# Fitting a minibinder to the helices of PqqC

An arginine projects from one helix of the target, between an aspartate and a glutamate, offering a binder a positive charge amid negative ones. The target is pyrroloquinoline quinone biosynthesis protein PqqC from Acidobacteriota. All structures and binding outcomes here are computational predictions, and none has been measured.

Target sequence: MENHGNALLLQIDEQVTRRHLLKHPFYQDWQAGRLDRAALQLYAGQYYRHVEAFPKHLRRLAERAHGELRELIQENLAEEENPRRTHPQLWRDFAAAVGTTAESLDHSPALPGVQVLVDTYRVICGECPLAEVVAALYVYEAQVPEIATQKIAGLRHFYGVTDPGGLAYFAVHEEADVRHRAAWRNWLAQDGTASFEGVLRTADEALLALWGALDAMYTPRG

Starting binder: MNFHEAYAEEIRSLGPPDRDTLRRMEAVVAAGFEEDKGKDPEDDDVVRRRVQVYLEATRILEANQ

Folding the sequences together gives this model.
């Protein structure tokens, strides 16, 4: 018989499939080279809000996590805050490679849907039951290796970004998030107490917030 | 979660999600934050309500499909 956590993960995986970020028109246009330079620059400037906030979310979570979960979070946080090359700094290198200015990164106001993405993960990491938090992290990071592969391919093929420094953020996450998604998945599989309804609702909210940020940044090309 | 029914009805009337209906939804949501007018926008309760209202509005808009 299938255990509680594995049954939950099958339903979470179905949610990810239904709202997979690569299905979003933004990523379809990225893969086809239909985003113009201004759209790519807007994305780099706006999505930076999520990138710079992510270590802060993990720090809030680490304060209330315990045991194996706390260790996993602290390892992830240590990667994000690597003093030689923080992941926010890697994103800034990508942003510079596509022509987004430091002024835009530091001072442009967040679009409402982008701000809601940041706020959603802030609330989840700070307040939700730990199984719900892990599910929200899982639904994002489960997708990242494949998304990073597509971003690198598109940047090289259509946008002239071939320097390793401009691609490093995506290359690091392409590899690291295979490990992270496996860790979150294994932790959830061992958990016997999580509410299916609560976990599935919170995972859906995380996916909806991720889509909503793309909606906010997306400018269709005719 | 408290999403005022008048705001929910207004969102339902916008039609399916696209660039224009998303912008209109965001305006309705912003106008609906009377409870939080004058409060610190970084206060945890304000942030939580902003998320709840925005995500619920997004679900309503998607249901207009």
């Amino acid at each position: 018989m299938e255990n509680h956590g594995n049954a939950l993960l099958l339903q979470i995986d179905e949610q990810v499939t239904r709202r997979h970020l690569l299905k979003h028109p933004f990523y379809q246009d990225w893969q086809a080279g239909r985003l113009d330079r201004a759209a790519l620059q807007l994305y780099a400037g706006q999505y930076y809000r999520h990138v710079e906030a992510f270590p802060k979310h993990l720090r809030r979570l680490a304060e209330r996590a315990h045991g194996e979960l706390r260790e996993l979070i602290q390892e992830n946080l240590a990667e994000e805050e690597n003093p030689r090359r923080t992941h926010p700094q890697l994103w800034r290198d990508f942003a510079a490679a596509v022509g987004t200015t430091a002024e835009s990164l530091d001072h442009s106001p967040a679009l409402p849907g982008v701000q809601v993405l940041v706020d959603t993960y802030r609330v989840i990491c700070g307040e939700c039951p730990l199984a719900e938090v892990v599910a929200a992290l899982y639904v994002y990071e489960a997708q990242v290796p494949e998304i990073a592969t597509q971003k690198i391919a598109g940047l090289r093929h259509f946008y002239g970004v071939t320097d390793p420094g401009g691609l490093a953020y995506f290359a690091v996450h392409e590899e690291a998030d295979v490990r992270h998604r496996a860790a979150w998945r294994n932790w959830l599989a061992q958990d016997g107490t999580a509410s299916f309804e609560g976990v599935l609702r919170t995972a859906d909210e995380a996916l909806l917030a991720l889509w909503g940020a793309l909606d906010a940044m997306y400018t269709p090309r005719g | 979660m408290n999403f005022h029914e008048a705001y929910a009805e207004e969102i339902r009337s916008l039609g399916p999600p696209d660039r224009d209906t998303l912008r209109r939804m965001e305006a309705v949501v912003a106008a609906g934050f009377e409870e939080d007018k004058g409060k610190d926008p970084e206060d945890d309760d304000v942030v939580r309500r902003r998320v709840q209202v925005y995500l619920e509005a997004t679900r309503i808009l998607e249901a207009n499909q």

That arginine is the target's Arg122, flanked by Asp119 and Glu127. Nearby, its Pro112, Val116 and Leu208 offer nonpolar surface. The binder has 65 residues, so any higher number belongs to the target. Each candidate is made from the running best, initially the starting binder, and compared with it.

## The third helix and its neighbours

Is valine 51 to isoleucine a predicted gain, a loss or neutral for binding? A gain. On the binder's third helix, Val51 rests against the target's Asp119 and Thr120. Isoleucine keeps both and reaches Val123, so its extra carbon probably fills spare room. Elsewhere, the binder's Arg50 meets Gln115 and its Tyr54 hydrogen-bonds to the Gly212 backbone, while its Arg19 loses a hydrogen bond to Thr219 and its Leu55 leaves Val116. This candidate becomes the running best.

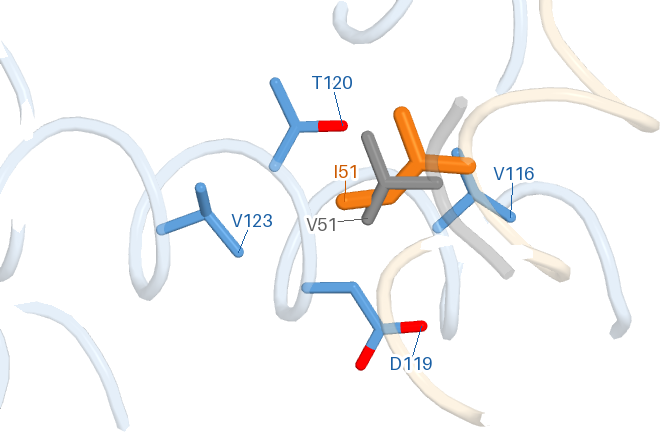
Valine 51 to isoleucine near the target's Asp119, Thr120 and Val123, with the old side chain gray, the new one orange and target residues blue. These views use one predicted model apiece and draw its polar contacts as dashes; the description keeps to bonds found in a majority of the models.

Are leucine 22 to methionine, valine 47 to asparagine and arginine 59 to methionine expected to make binding worse? Yes, far worse, with no reliable placement on the target. In the running best, Leu22 on the second helix touches Asp215, Val47 touches Asp119, and Arg59 lies against Leu208 while forming a salt bridge with Asp204. Methionine cannot make that bridge, and asparagine makes a packing position polar. Any of the substitutions could be responsible.

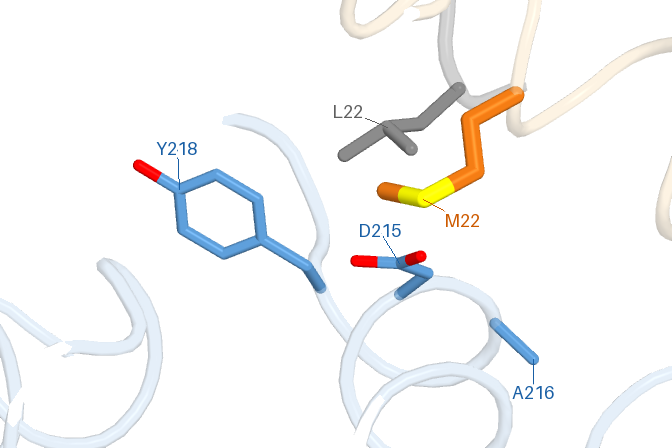
Leucine 22 to methionine, overlaid on the earlier pose near the target's Asp215, Ala216 and Tyr218.

Could glutamate 10 to phenylalanine, proline 16 to isoleucine and arginine 59 to tyrosine give a tighter hold? Yes, a tighter hold is predicted. Glu10, on the first helix, has no lasting contact, whereas Phe10 lies against Asp215. Trading an acid for a ring plausibly suits that acidic neighbourhood. Tyr59 stays on Leu208 without the bridge to Asp204, and loop position 16 makes no stable contact either way. The binder's Ala6 gains Pro112, while Tyr54 loses Pro112 and its bond to Gly212. The credit cannot be divided, and all three substitutions enter the running best.

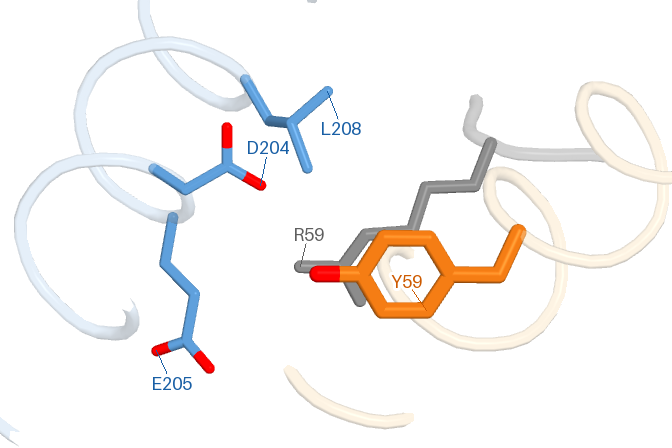
Arginine 59 to tyrosine beside the target's Asp204, Glu205 and Leu208.

Do phenylalanine 10 to tyrosine, aspartate 44 to serine and leucine 55 to methionine add up to a gain, a loss or neither? Neither, in the prediction. Tyr10 only grazes Asp215 and Ala216. Ser44 gives up a salt bridge with Arg122 but also removes a negative charge near Glu127. Met55 adds Leu208 and Ala209 to leucine's contact with Glu205. These effects may cancel, and the running best stays.

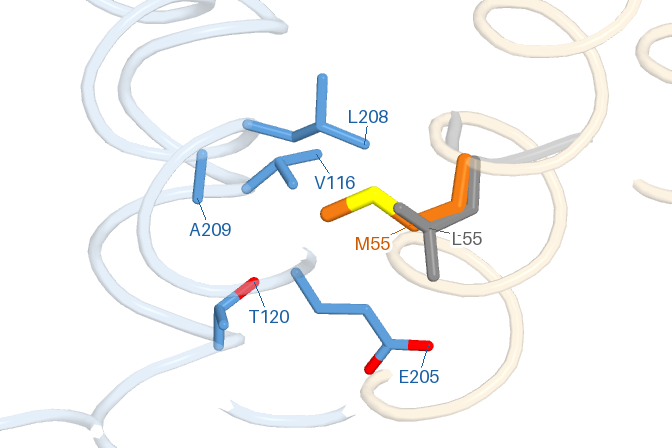
Leucine 55 to methionine near the target's Glu205, Leu208 and Ala209.

Is binding predicted to worsen with phenylalanine 10 to methionine, glutamate 42 to histidine and valine 47 to isoleucine? Yes, greatly, and no trustworthy pose emerges. Glu42, in the loop before the third helix, holds Arg122 by a salt bridge and a backbone hydrogen bond, and histidine lacks its negative charge. Isoleucine might also crowd Asp119 and Arg122, where Val47 sits, and methionine removes the ring on Asp215. The cause remains unresolved.

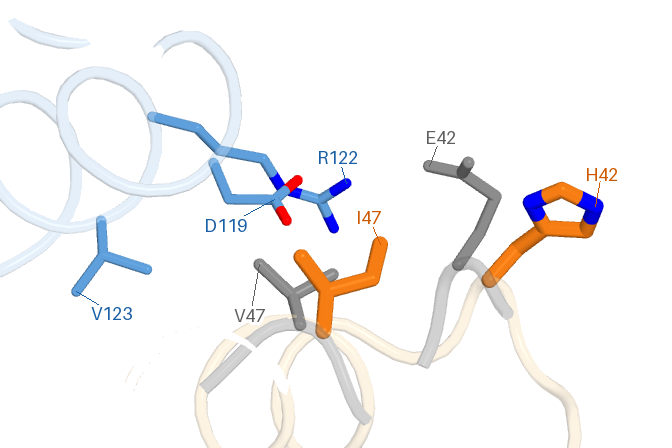
Valine 47 to isoleucine and glutamate 42 to histidine, overlaid on the earlier pose near the target's Asp119, Arg122 and Val123.

## The first helix and the target's Pro112

Could tyrosine 7 to arginine tighten the hold? No, the predicted hold is far looser, and the binder finds no convincing position. Tyr7 rests on Pro112, and aromatic rings pair well with proline's nonpolar ring. A flexible, charged arginine probably cannot supply that flat surface. Because this substitution comes alone, the loss belongs to position 7.

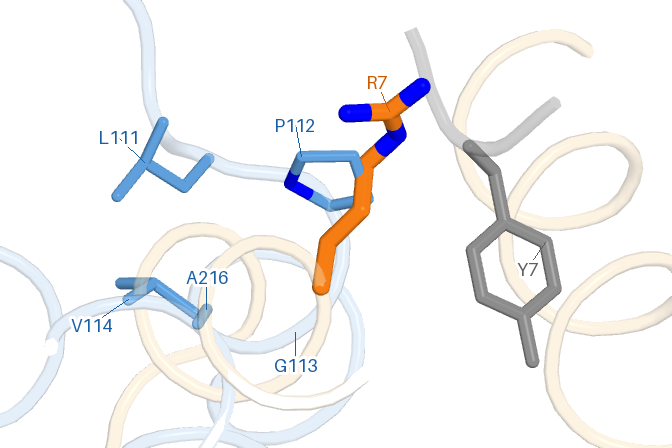
Tyrosine 7 to arginine, overlaid on the earlier pose around the target's Leu111, Pro112 and Gly113.

Do phenylalanine 3 to leucine, alanine 6 to arginine and glutamate 42 to methionine count as a gain, a loss or neutral? A large predicted loss. Phe3 sits against Pro112 and Val116, but Leu3 merely brushes Ala110, Pro112 and Gln115. Met42 loses its bonds to Arg122 and scarcely reaches it. Arg6 keeps Pro112 and adds a hydrogen bond to the Ala110 backbone, apparently too little to compensate.

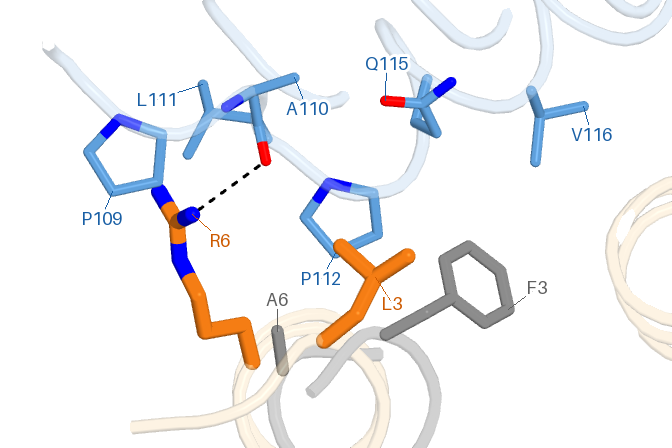
Phenylalanine 3 to leucine and alanine 6 to arginine near the target's Ala110, Pro112, Gln115 and Val116.

Is a candidate with phenylalanine 10 to leucine, aspartate 44 to alanine and glutamate 62 to aspartate expected to bind worse? Yes, much worse. Leu10 touches Pro112 instead of Asp215, and Ala44 drops its bridge to Arg122. At the far end of the third helix, Asp62 loses glutamate's salt bridge with the target's Arg19, presumably because it is too short. The binder's Leu55 and Tyr59 also leave Glu205 and Leu208, suggesting a wider loosening.

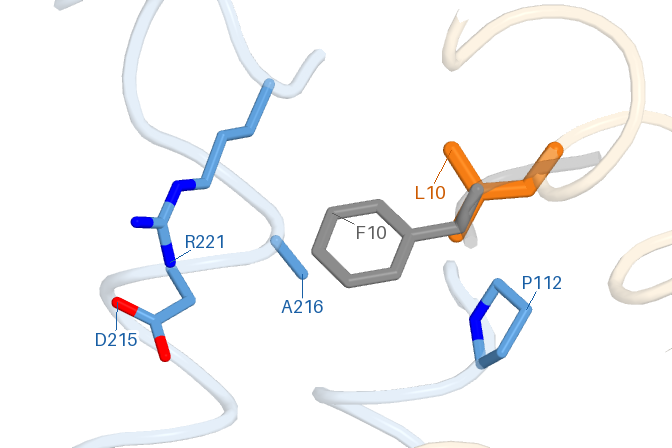
Phenylalanine 10 to leucine near the target's Pro112, Asp215 and Ala216.

Could phenylalanine 3 to tryptophan, tyrosine 54 to methionine and tyrosine 59 to leucine strengthen the hold? No, the modelled hold stays similar. Trp3 keeps Pro112 and Val116, adds Gln115 and hydrogen-bonds to the Pro112 backbone. Met54 keeps Val116 and adds Pro112 and Gly113, but Leu59 loses Leu208. Gains around Pro112 may offset that loss, and the running best is unchanged.

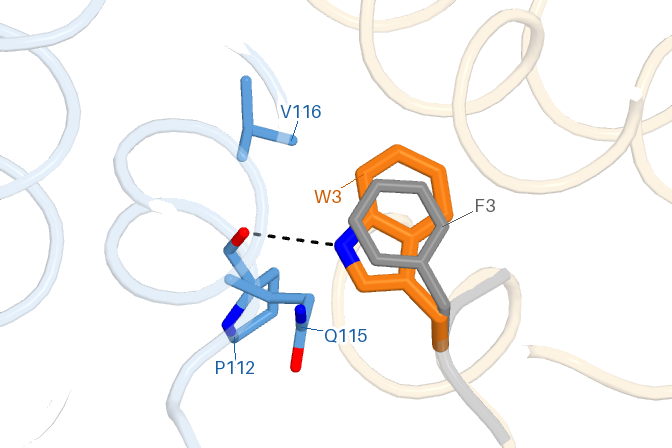
Phenylalanine 3 to tryptophan against the target's Pro112, Gln115 and Val116.

## The nonpolar centre and the charged rim

Are glutamate 9 to alanine, threonine 21 to valine and tyrosine 54 to phenylalanine a gain, a loss or neutral? A computed gain. Positions 9 and 21 have no lasting target contact before or after. Tyr54 lies against Val116, while Phe54 also meets Leu208, Ala209 and Gly212. Without its hydroxyl, the ring probably settles better into this nonpolar patch, though the other substitutions may contribute indirectly. All three join the running best.

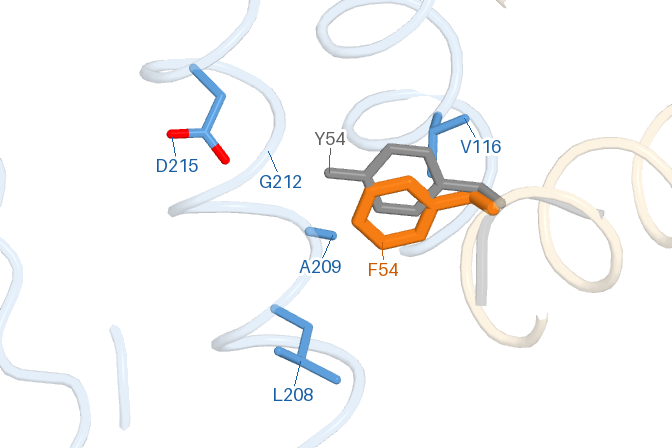
Tyrosine 54 to phenylalanine among the target's Val116, Leu208, Ala209 and Gly212.

Will glutamate 42 to leucine, phenylalanine 54 to aspartate and tyrosine 59 to isoleucine weaken predicted binding? Yes, severely, leaving no dependable pose. Aspartate would put a charge where Phe54 meets nonpolar residues, which is usually costly. Leucine cannot form a salt bridge with Arg122, and isoleucine removes the ring on Leu208. Their separate costs are unknown.

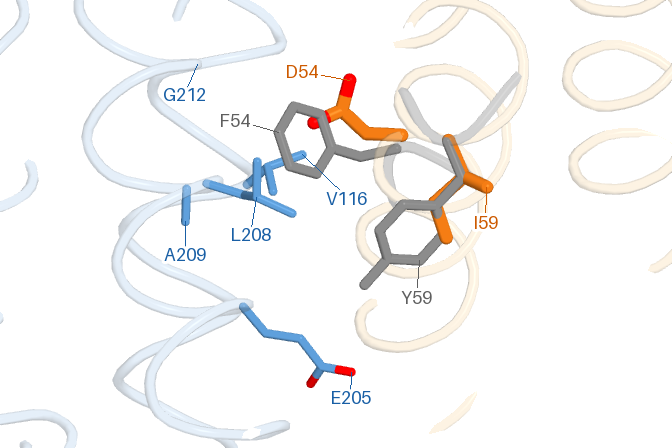
Phenylalanine 54 to aspartate and tyrosine 59 to isoleucine, overlaid on the earlier pose near the target's Val116, Leu208 and Ala209.

Could aspartate 44 to isoleucine give a firmer hold? No, the predicted hold is about the same. Asp44, at the start of the third helix, is attracted by Arg122 but sits near the like charge of Glu127. Ile44 only skims these residues and Val123, so losing attraction and repulsion together may balance out. The binder also loses Glu42's backbone bond to Arg122 and Val47's contact with it. The running best keeps aspartate.

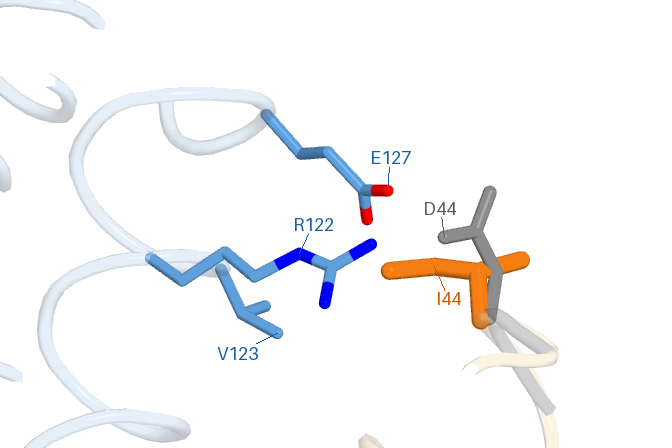
Aspartate 44 to isoleucine beside the target's Arg122, Val123 and Glu127.

Do phenylalanine 3 to leucine, glutamate 42 to aspartate and arginine 50 to asparagine amount to a gain, a loss or neither? A large loss is predicted. Leu3 keeps Pro112 but trades Val116 for Gln115. Asp42 retains the backbone bond to Arg122 without the salt bridge, suggesting that reach matters as well as charge. Asn50 loses arginine's contact with Gln115 and its bridge to Asp119, only brushing Val116 and Asp119.

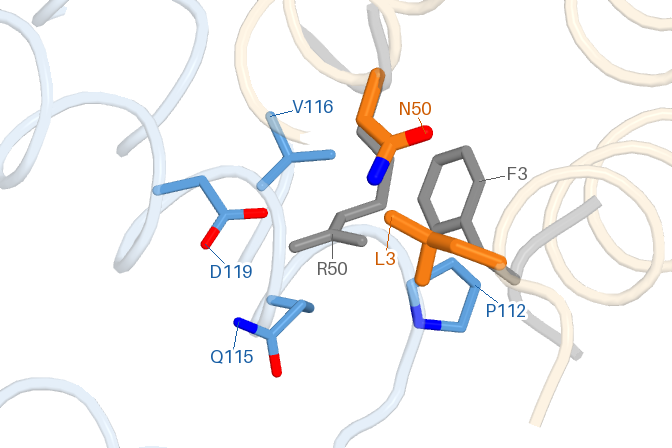
Phenylalanine 3 to leucine and arginine 50 to asparagine near the target's Pro112, Gln115, Val116 and Asp119.

Is modelled binding worse with phenylalanine 3 to leucine, phenylalanine 10 to tyrosine and isoleucine 51 to leucine? Yes, far worse. Leu3 leaves Pro112 and Val116, and Tyr10 moves from Asp215 and Ala216 to Pro112. Leu51, branched differently from isoleucine, keeps Asp119 and Val123 but misses Thr120. The binder's Phe54 also loses Ala209 and Gly212, and Tyr59 loses Leu208. Modest changes in shape seem together to unsettle the fit.

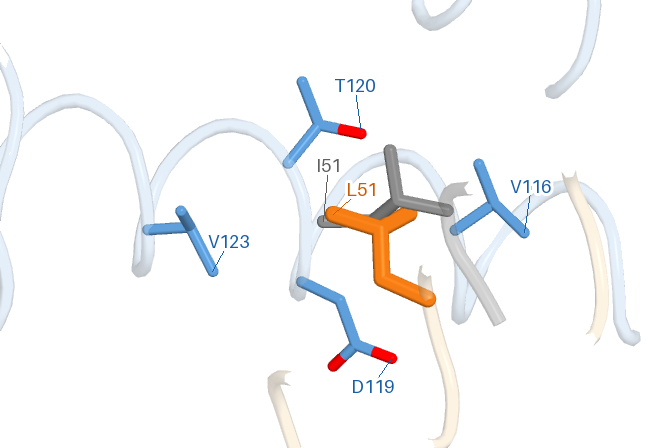
Isoleucine 51 to leucine near the target's Asp119, Thr120 and Val123.

Could phenylalanine 3 to arginine, glutamate 42 to lysine and arginine 50 to threonine tighten the hold? No, a far looser hold is predicted, with no credible docked position. Arginine would bring charge to Pro112 and Val116, lysine would face the like charge of Arg122, and threonine cannot form a salt bridge with Asp119. Each is a plausible cause.

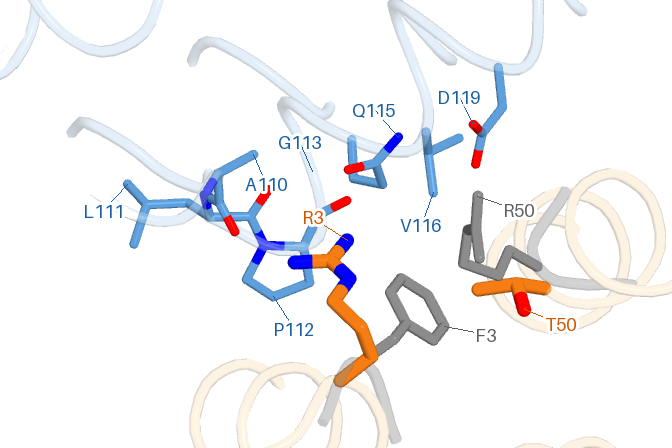
Phenylalanine 3 to arginine and arginine 50 to threonine, overlaid on the earlier pose near the target's Pro112, Val116 and Asp119.

## What the site asks of a binder

The best design overall carries Ala9, Phe10, Ile16, Val21, Ile51, Phe54 and Tyr59. It is predicted to bind far better than the starting binder, with a confidently modelled interface.

Final binder: MNFHEAYAAFIRSLGIPDRDVLRRMEAVVAAGFEEDKGKDPEDDDVVRRRIQVFLEATYILEANQ

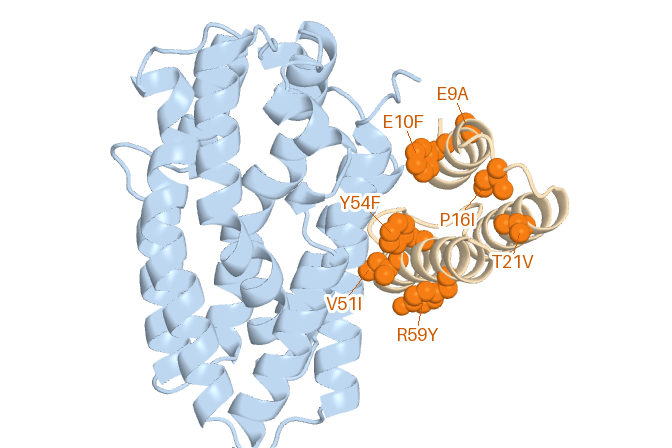
The final complex, with the target pale blue, the binder pale orange and side chains that differ from the start as orange spheres.

The predictions favor aromatic rings on the binder's first helix: Phe3 and Tyr7 at the target's Pro112, and Phe10 at Asp215 and Ala216. On the third helix they favor Ile51 against Thr120 and Val123, Phe54 between Val116 and Leu208, and Tyr59 on Leu208. Around this packing, they favor long, oppositely charged partners: Glu42 for Arg122, Arg50 for Asp119 and Glu62 for the target's Arg19. The binder's Arg48 pairs with Glu127 but is never varied, and position 44 appears tolerant.

The predictions argue against charge at binder positions 3, 7 and 54, leucine at position 3, and shortening or neutralising the partners at 42, 50 and 62. Of these warnings, only the one for position 7 rests on a lone substitution, and the others are inferred from combinations.